Mutating a minibinder against bacterial heat shock protein 15

The target was heat shock protein 15 from bacteria.

Target sequence: MGQQQTDNTTQNVRLDKWLWAARLFKTRSIAREMVQAGKVHYNGQRAKPGKHVELGAMLKVPAGWDIREICVLGLSEKRLSAPLAQQLYEETQESIQQREDNQAARKVNAFHSPRPEQRPDKKQRRQIIKFKQQ

Starting binder sequence: DPEMDRLLGQLVGALAAREGDPSKPAMEEAIFAYGPARSRLRELRANPGIVSERELRRYARELRRPARRLLRLIREWEASQ

No experiment stands behind the structures or binding outcomes described here; all are computed predictions.

The first trial made G9A, Q10R and N47R in the starting binder, the initial working design. Once they were adopted, the binder was predicted to bind far more loosely. On its first helix, Gly9 had lain close to the target's Leu73, Gly74, Gln87 and Leu88, while Gln10 rested against Leu55 and shared a backbone hydrogen bond with Leu73. In a loop, Asn47 had met the target's Glu100. The variant could not be placed reliably, and no single mutation could be blamed.

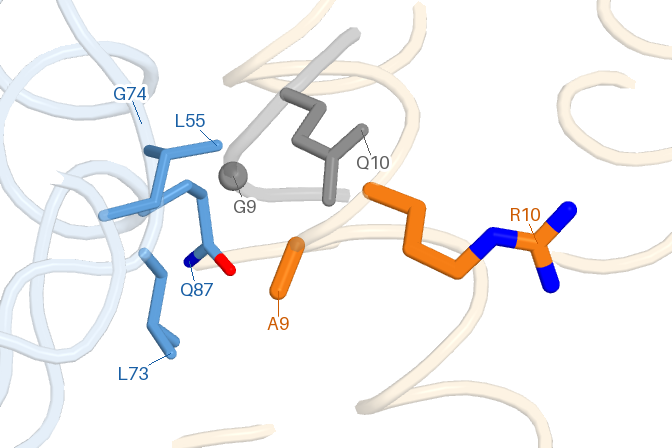
G9A and Q10R near the target's Leu55, Leu73, Gly74 and Gln87, with old side chains gray, new ones orange and target residues blue. Throughout, dashed lines are the polar contacts of just the one model drawn; some don't hold up in repeat predictions, and the text doesn't count them.

With the working design as the baseline, G9P, R38E and E43K sharply lowered predicted affinity. On the binder's second helix, Arg38 had formed a salt bridge with the target's Glu90, and Glu43 had grazed Ile96. No dependable binding arrangement emerged. Proline may have distorted the first helix, or the new glutamate may have repelled Glu90.

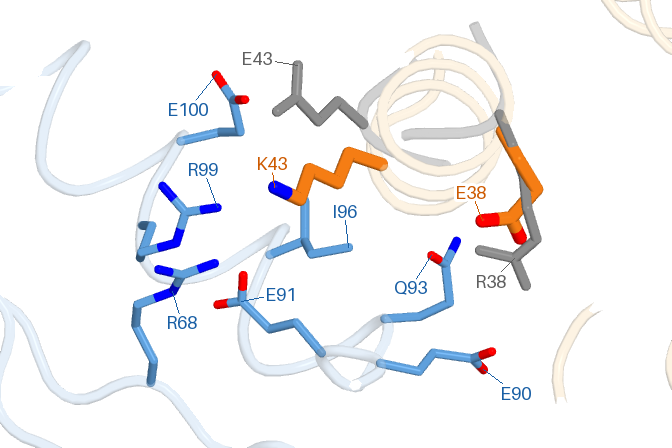
E43K and R38E, overlaid on the earlier pose, near the target's Glu90, Ile96 and Glu100.

With P48L, the binder was expected to grip the target much worse. Its loop residue Pro48 had made no lasting target contact, so the contacts did not explain why the variant's placement became uncertain. Proline's rigidity may have helped shape the loop.

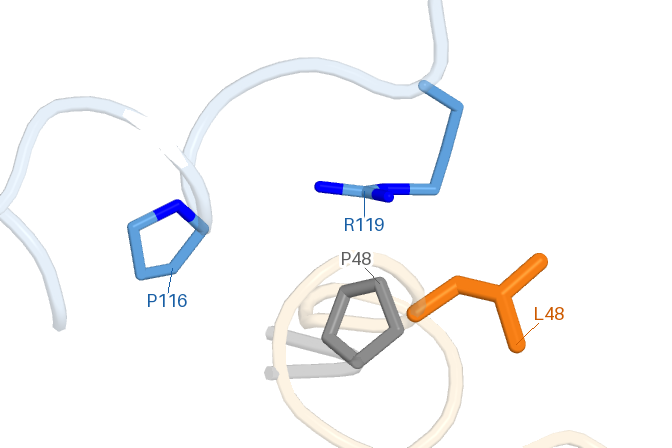
P48L, overlaid on the earlier pose, near the target's Pro116 and Arg119.

Checked in silico, G9R, R42N and A46R together looked like a major downgrade. On the binder's second helix, Arg42 had lain against the target's Glu90, Gln93 and Ile96, forming a salt bridge with Glu90 and a hydrogen bond to the Glu91 backbone. Ala46 had touched Ile96 and Gln97. The modelled complex became unreliable, perhaps because asparagine lacked arginine's reach and charge, or because arginine crowded position 9.

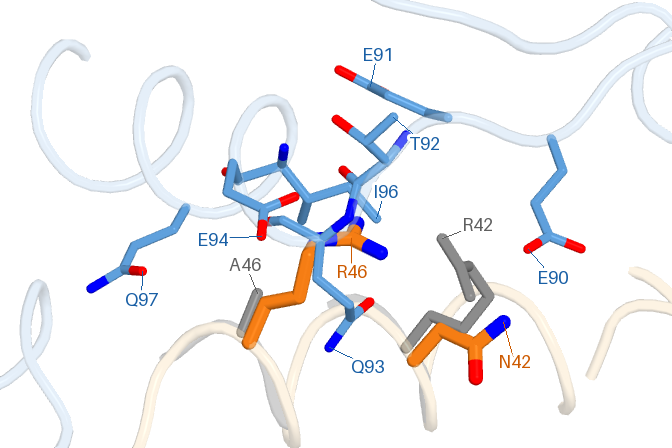
R42N and A46R, overlaid on the earlier pose, near the target's Glu90, Glu91, Ile96 and Gln97.

Once A16V was introduced, predicted binding became much looser. Ala16, on the binder's first helix, had hydrogen-bonded through its backbone to the target's Lys78. Valine has the same backbone, yet the variant found no convincing position. Its branched side chain may have obstructed the close approach that bond needed.

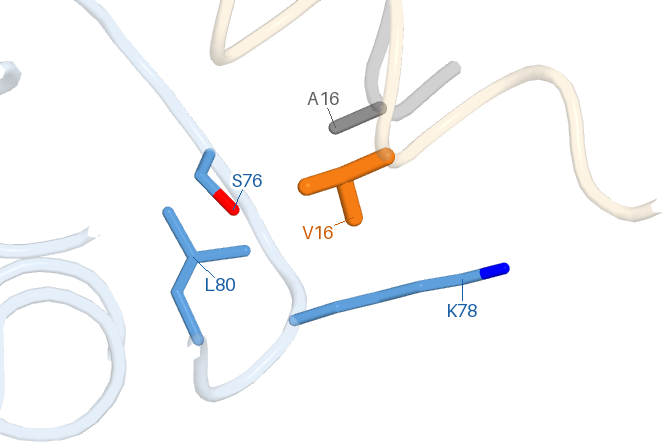
A16V beside the target's Ser76, Lys78 and Leu80.

Relative to the working design, I74V greatly reduced computed affinity. Neither isoleucine nor valine at this position on the binder's third helix kept contact with the target, but the binder shifted. The contacts offered no explanation, although a smaller side chain might have disturbed the binder's own core.

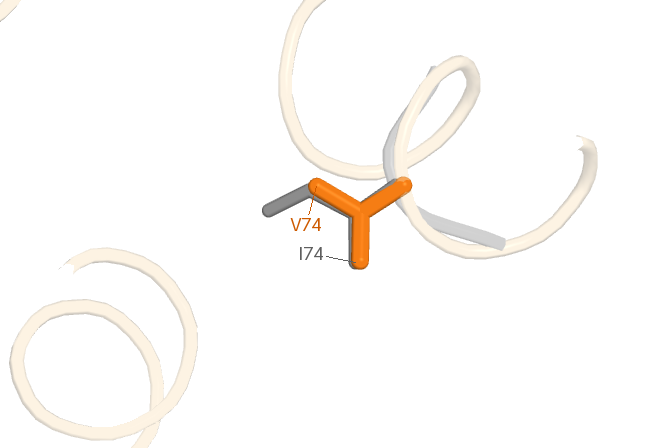
I74V, with the old binder overlaid on the new pose and no target residue near enough to draw.

With A17L, E28G and E43H, the binder's modelled grip was far worse. Ala17 on its first helix had brushed the target's Lys78; on the second, Glu28 had rested against Leu84 and Glu43 had skimmed Ile96. The variant had no trustworthy placement. Glycine would remove the Leu84 contact and could loosen the helix, but its effect was not isolated.

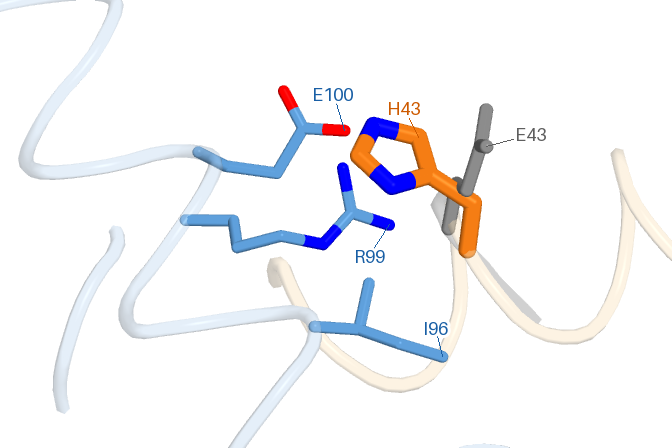
E43H, overlaid on the earlier pose, near the target's Ile96, Arg99 and Glu100.

Tested in silico, F32I looked like an upgrade. Like the phenylalanine before it, Ile32 on the binder's second helix sat against the target's Pro83 and Leu84. The binder shifted, bringing its Pro36 against Pro83, while Leu8 and Ile31 drew back from Gln87 and Arg38 lost its salt bridge to Glu90. A smaller aliphatic side chain apparently suited this nonpolar patch better than a ring. F32I was carried into the working design.

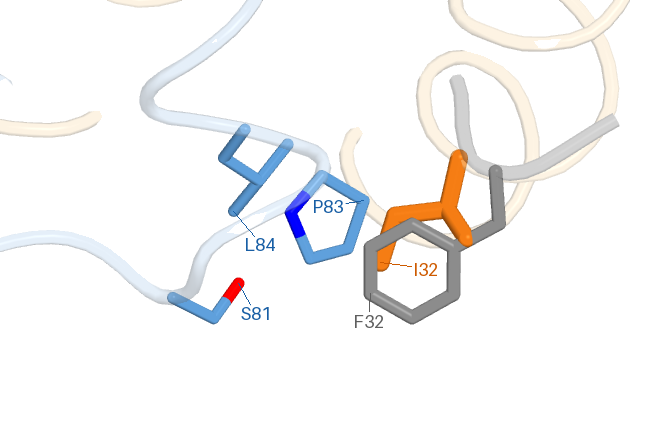
F32I beside the target's Ser81, Pro83 and Leu84.

Once L8Y, A16F and G35Q were added, the binder was predicted to bind much more weakly. Its Leu8 and, on the second helix, Gly35 had only grazed the target's Gln87, while Ala16 held the backbone bond to Lys78. All the replacements were larger, so crowding may explain why no credible complex formed.

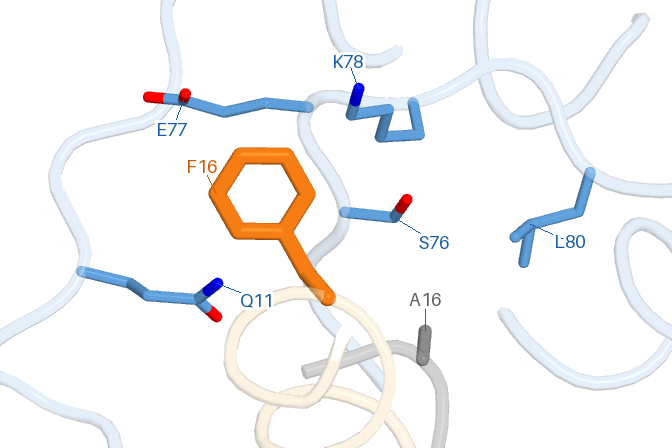
A16F near the target's Gln11, Ser76, Lys78 and Leu80.

Against the working design, L8V, A17Q and M27L raised predicted affinity. On the binder's first helix, Val8 settled against the target's Gln87, which leucine had only brushed, and Gln17 reached Gln11, where alanine had lacked a steady partner. Position 27, on the second helix, remained out of contact. The binder shifted, and its Arg42 regained the bond to the Glu91 backbone while Ala46 returned to Ile96. A closer fit seemed likely, though no mutation could be credited alone. All three joined the working design.

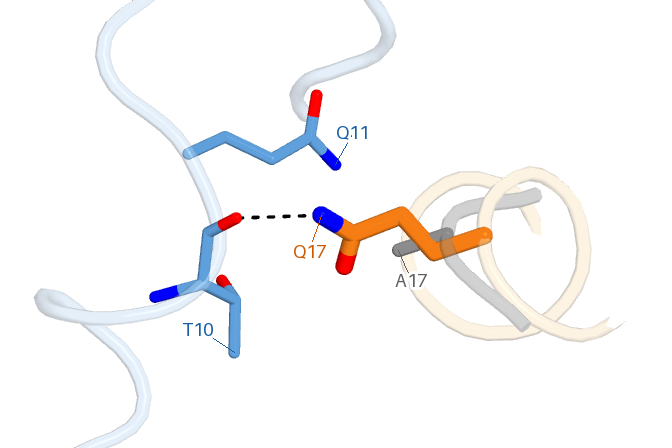
A17Q beside the target's Thr10 and Gln11.

With G9W, the binder was expected to hold the target far less well. Its Gly9 had faced the target's Leu73, Gly74, Gln87 and Leu88, and with tryptophan there it could not be positioned with confidence. The site probably had little room for a side chain, consistent with the earlier alanine, proline and arginine variants, though those carried other mutations.

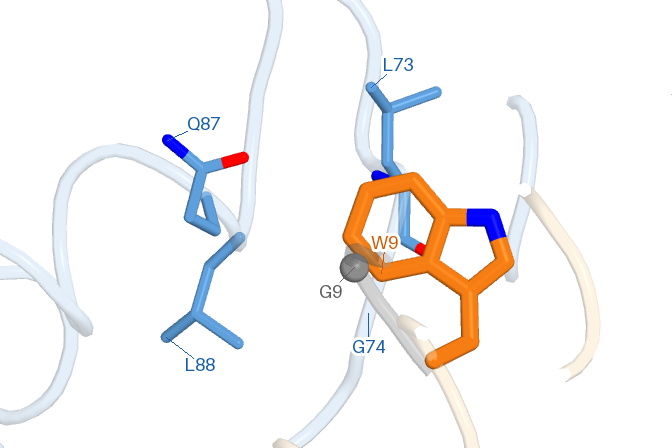
G9W among the target's Leu73, Gly74, Gln87 and Leu88.

Checked computationally, E19Q looked like a wash. The binder's loop residue Glu19 had formed a salt bridge with the target's Lys78, which neutral glutamine only skimmed. The bridge seemed dispensable, perhaps because water competes for such charges. The working design kept Glu19.

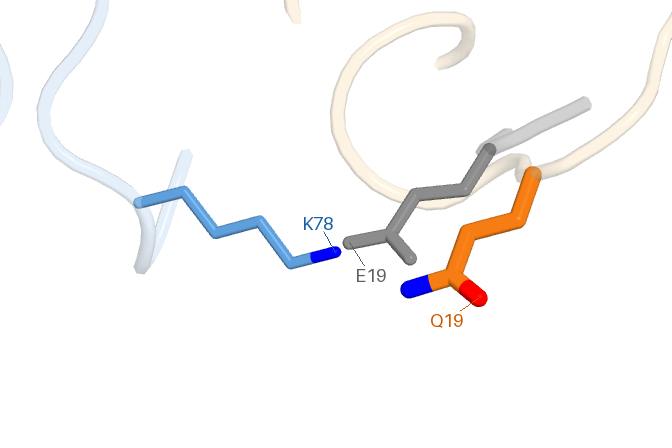
E19Q beside the target's Lys78.

Once E19L, G35A and R45E were in place, predicted binding was far looser. The binder's Glu19 had paired with the target's Lys78, while Gly35 and Arg45 on the second helix had lightly touched Gln87 and Gln93, respectively. The variant's placement was unresolved. Given E19Q, losing the salt bridge was an unlikely sole cause; leucine's nonpolar character, crowding at position 35 or the reversed charge could have contributed.

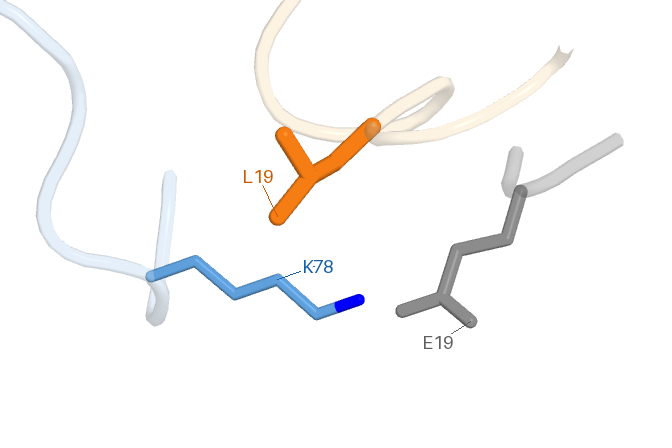
E19L, overlaid on the earlier pose, beside the target's Lys78.

With the working design as the reference, I31V, E43S and A46R kept computed affinity near baseline. On the binder's second helix, Val31 retained the contact with the target's Leu84, and position 43 traded a faint touch on Ile96 for one on Glu100. Arg46 stayed against Ile96 and added a salt bridge to Glu100, which Asn47 also hydrogen-bonded. However, Arg42 lost its close fit against Glu90 and its bond to Glu91. Gains and losses may have cancelled, and the mutations were not kept.

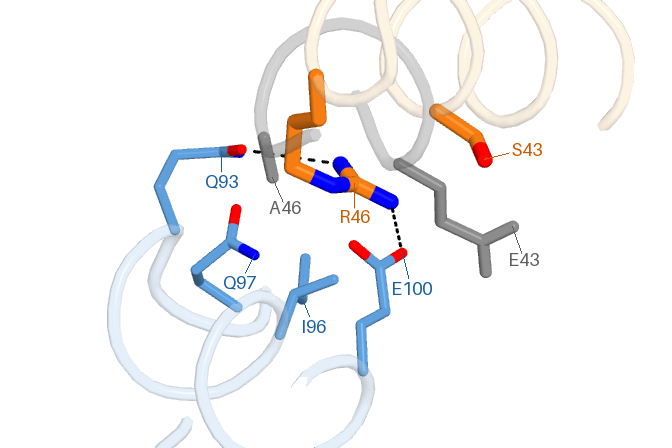
A46R and E43S near the target's Gln93, Ile96, Gln97 and Glu100.

With P36Q, the binder's predicted grip was about the same. Pro36 on its second helix had by now only marginal contact with the target's Pro83 and Gln87, and glutamine had no consistent partner, while Arg42 gained a hydrogen bond to the target's Gln93. Position 36 seemed to contribute little, and the proline stayed.

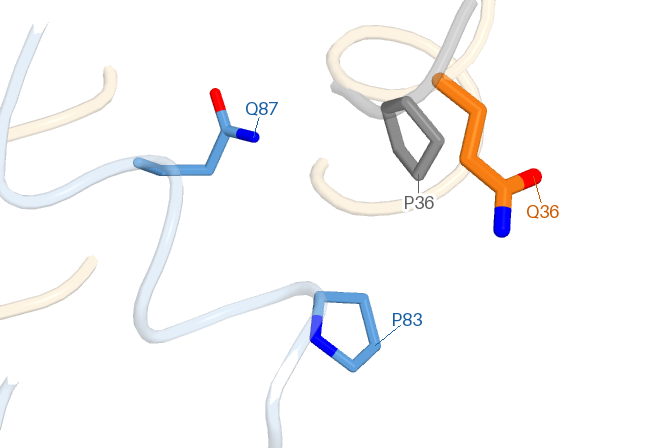
P36Q near the target's Pro83 and Gln87.

Evaluated in silico, E28L looked like a severe downgrade. The binder's Glu28 had lain against the target's Leu84, so leucine might have seemed a natural partner, yet no reliable complex resulted. The contacts did not explain this. Glutamate's flexible stem and water-friendly tip may have offered something that both leucine and glycine lacked.

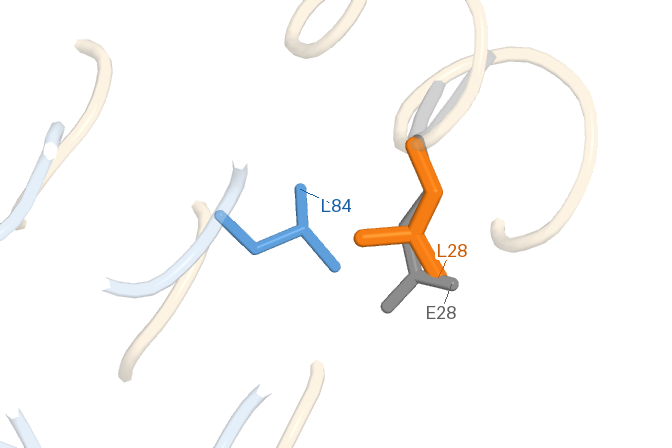
E28L, overlaid on the earlier pose, beside the target's Leu84.

Once Q10D, L27M and I32H were made, the binder was predicted to bind far less tightly. Its Gln10 had engaged the target's Leu55 and Leu73, and Ile32 had covered Pro83 and Leu84, while position 27 merely reverted to methionine, away from the target. The variant's position was uncertain. Charged aspartate and polar histidine may both have been poor matches for those nonpolar partners.

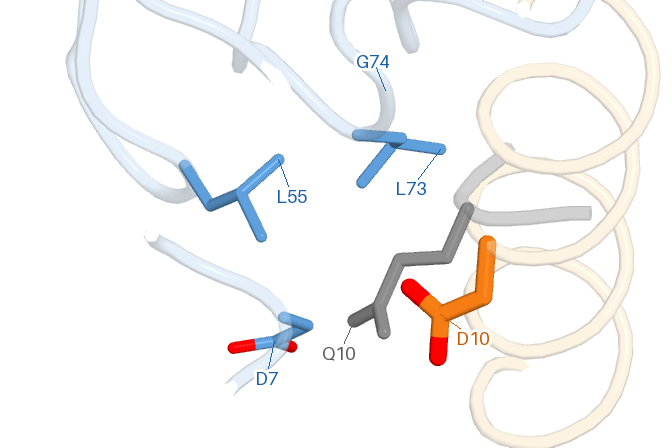
Q10D, overlaid on the earlier pose, near the target's Asp7, Leu55, Leu73 and Gly74.

Compared with the working design, R6H left predicted affinity about level. On the binder's first helix, histidine leaned against the target's Leu73, which arginine had only brushed. The binder's Glu43 also closed on Ile96, but its Gln17 lost contact with Gln11. The exchange brought no apparent benefit, and Arg6 remained.

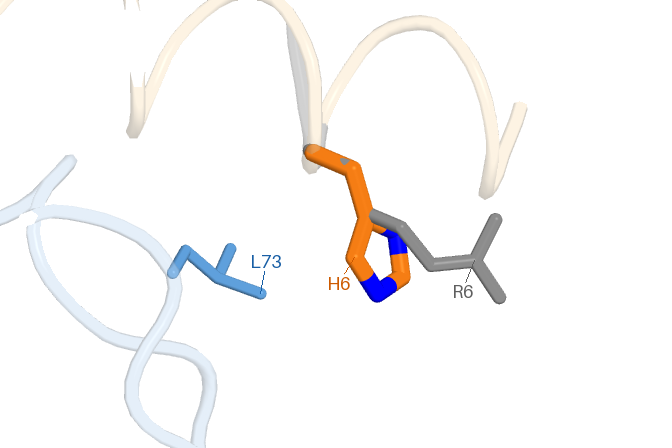
R6H beside the target's Leu73.

With V12A, E28I and A46E, the binder's computed grip was much worse. Val12 on its first helix had nestled among the target's Leu84, Gln87 and Leu88, Glu28 had met Leu84, and Ala46 had met Ile96. No dependable arrangement remained. Alanine may have left a gap, isoleucine may have shared leucine's problem at position 28, and glutamate may have repelled the target's Glu100.

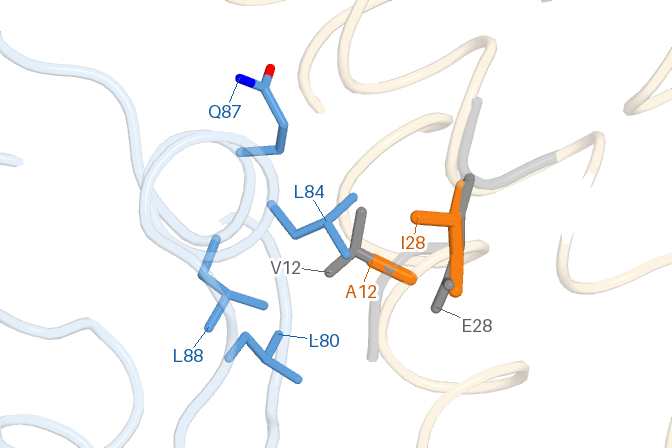
V12A and E28I, overlaid on the earlier pose, near the target's Leu80, Leu84, Gln87 and Leu88.

The best design overall carried L8V, A17Q, M27L and F32I. It was predicted to bind far better than the starting binder, with a confidently modelled interface.

Final binder sequence: DPEMDRLVGQLVGALAQREGDPSKPALEEAIIAYGPARSRLRELRANPGIVSERELRRYARELRRPARRLLRLIREWEASQ

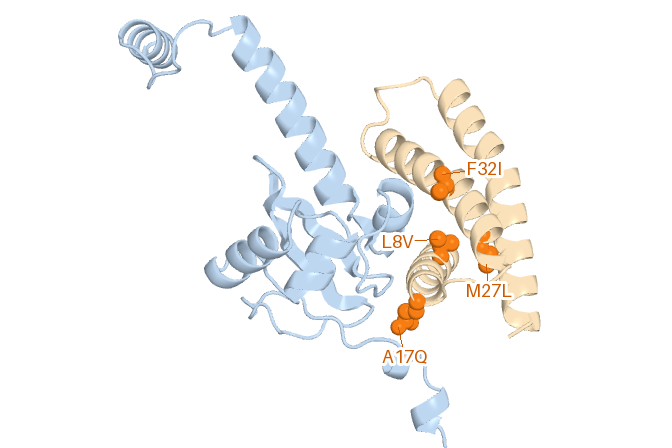
The whole final complex, with the target pale blue, the binder pale orange and side chains that differ from the start as orange spheres.

The predictions favored compact nonpolar side chains around the target's Pro83, Leu84, Gln87 and Leu88, supplied by the binder's Val8, Val12, Ile31 and Ile32. The clearest single gain came from isoleucine in place of phenylalanine at position 32. They also favored keeping the binder's Gly9 and Ala16 small, Gln10 against the target's Leu55 and Leu73, and Glu28 beside Leu84. The binder's Gln17, reaching Gln11, belonged to a favorable combination, and its Arg42 offered a long, positive side chain to Glu90 and the Glu91 backbone, although neither was tested alone.

Binder positions 6, 19 and 36 tolerated the polar substitutions tried, and a new salt bridge to the target's Glu100 came with no net predicted gain. The predictions argued against bulk at binder positions 9 and 16, against making position 28 nonpolar, and against assuming that residues such as the binder's Pro48 and Ile74 were free to change because they lacked steady contact with the target.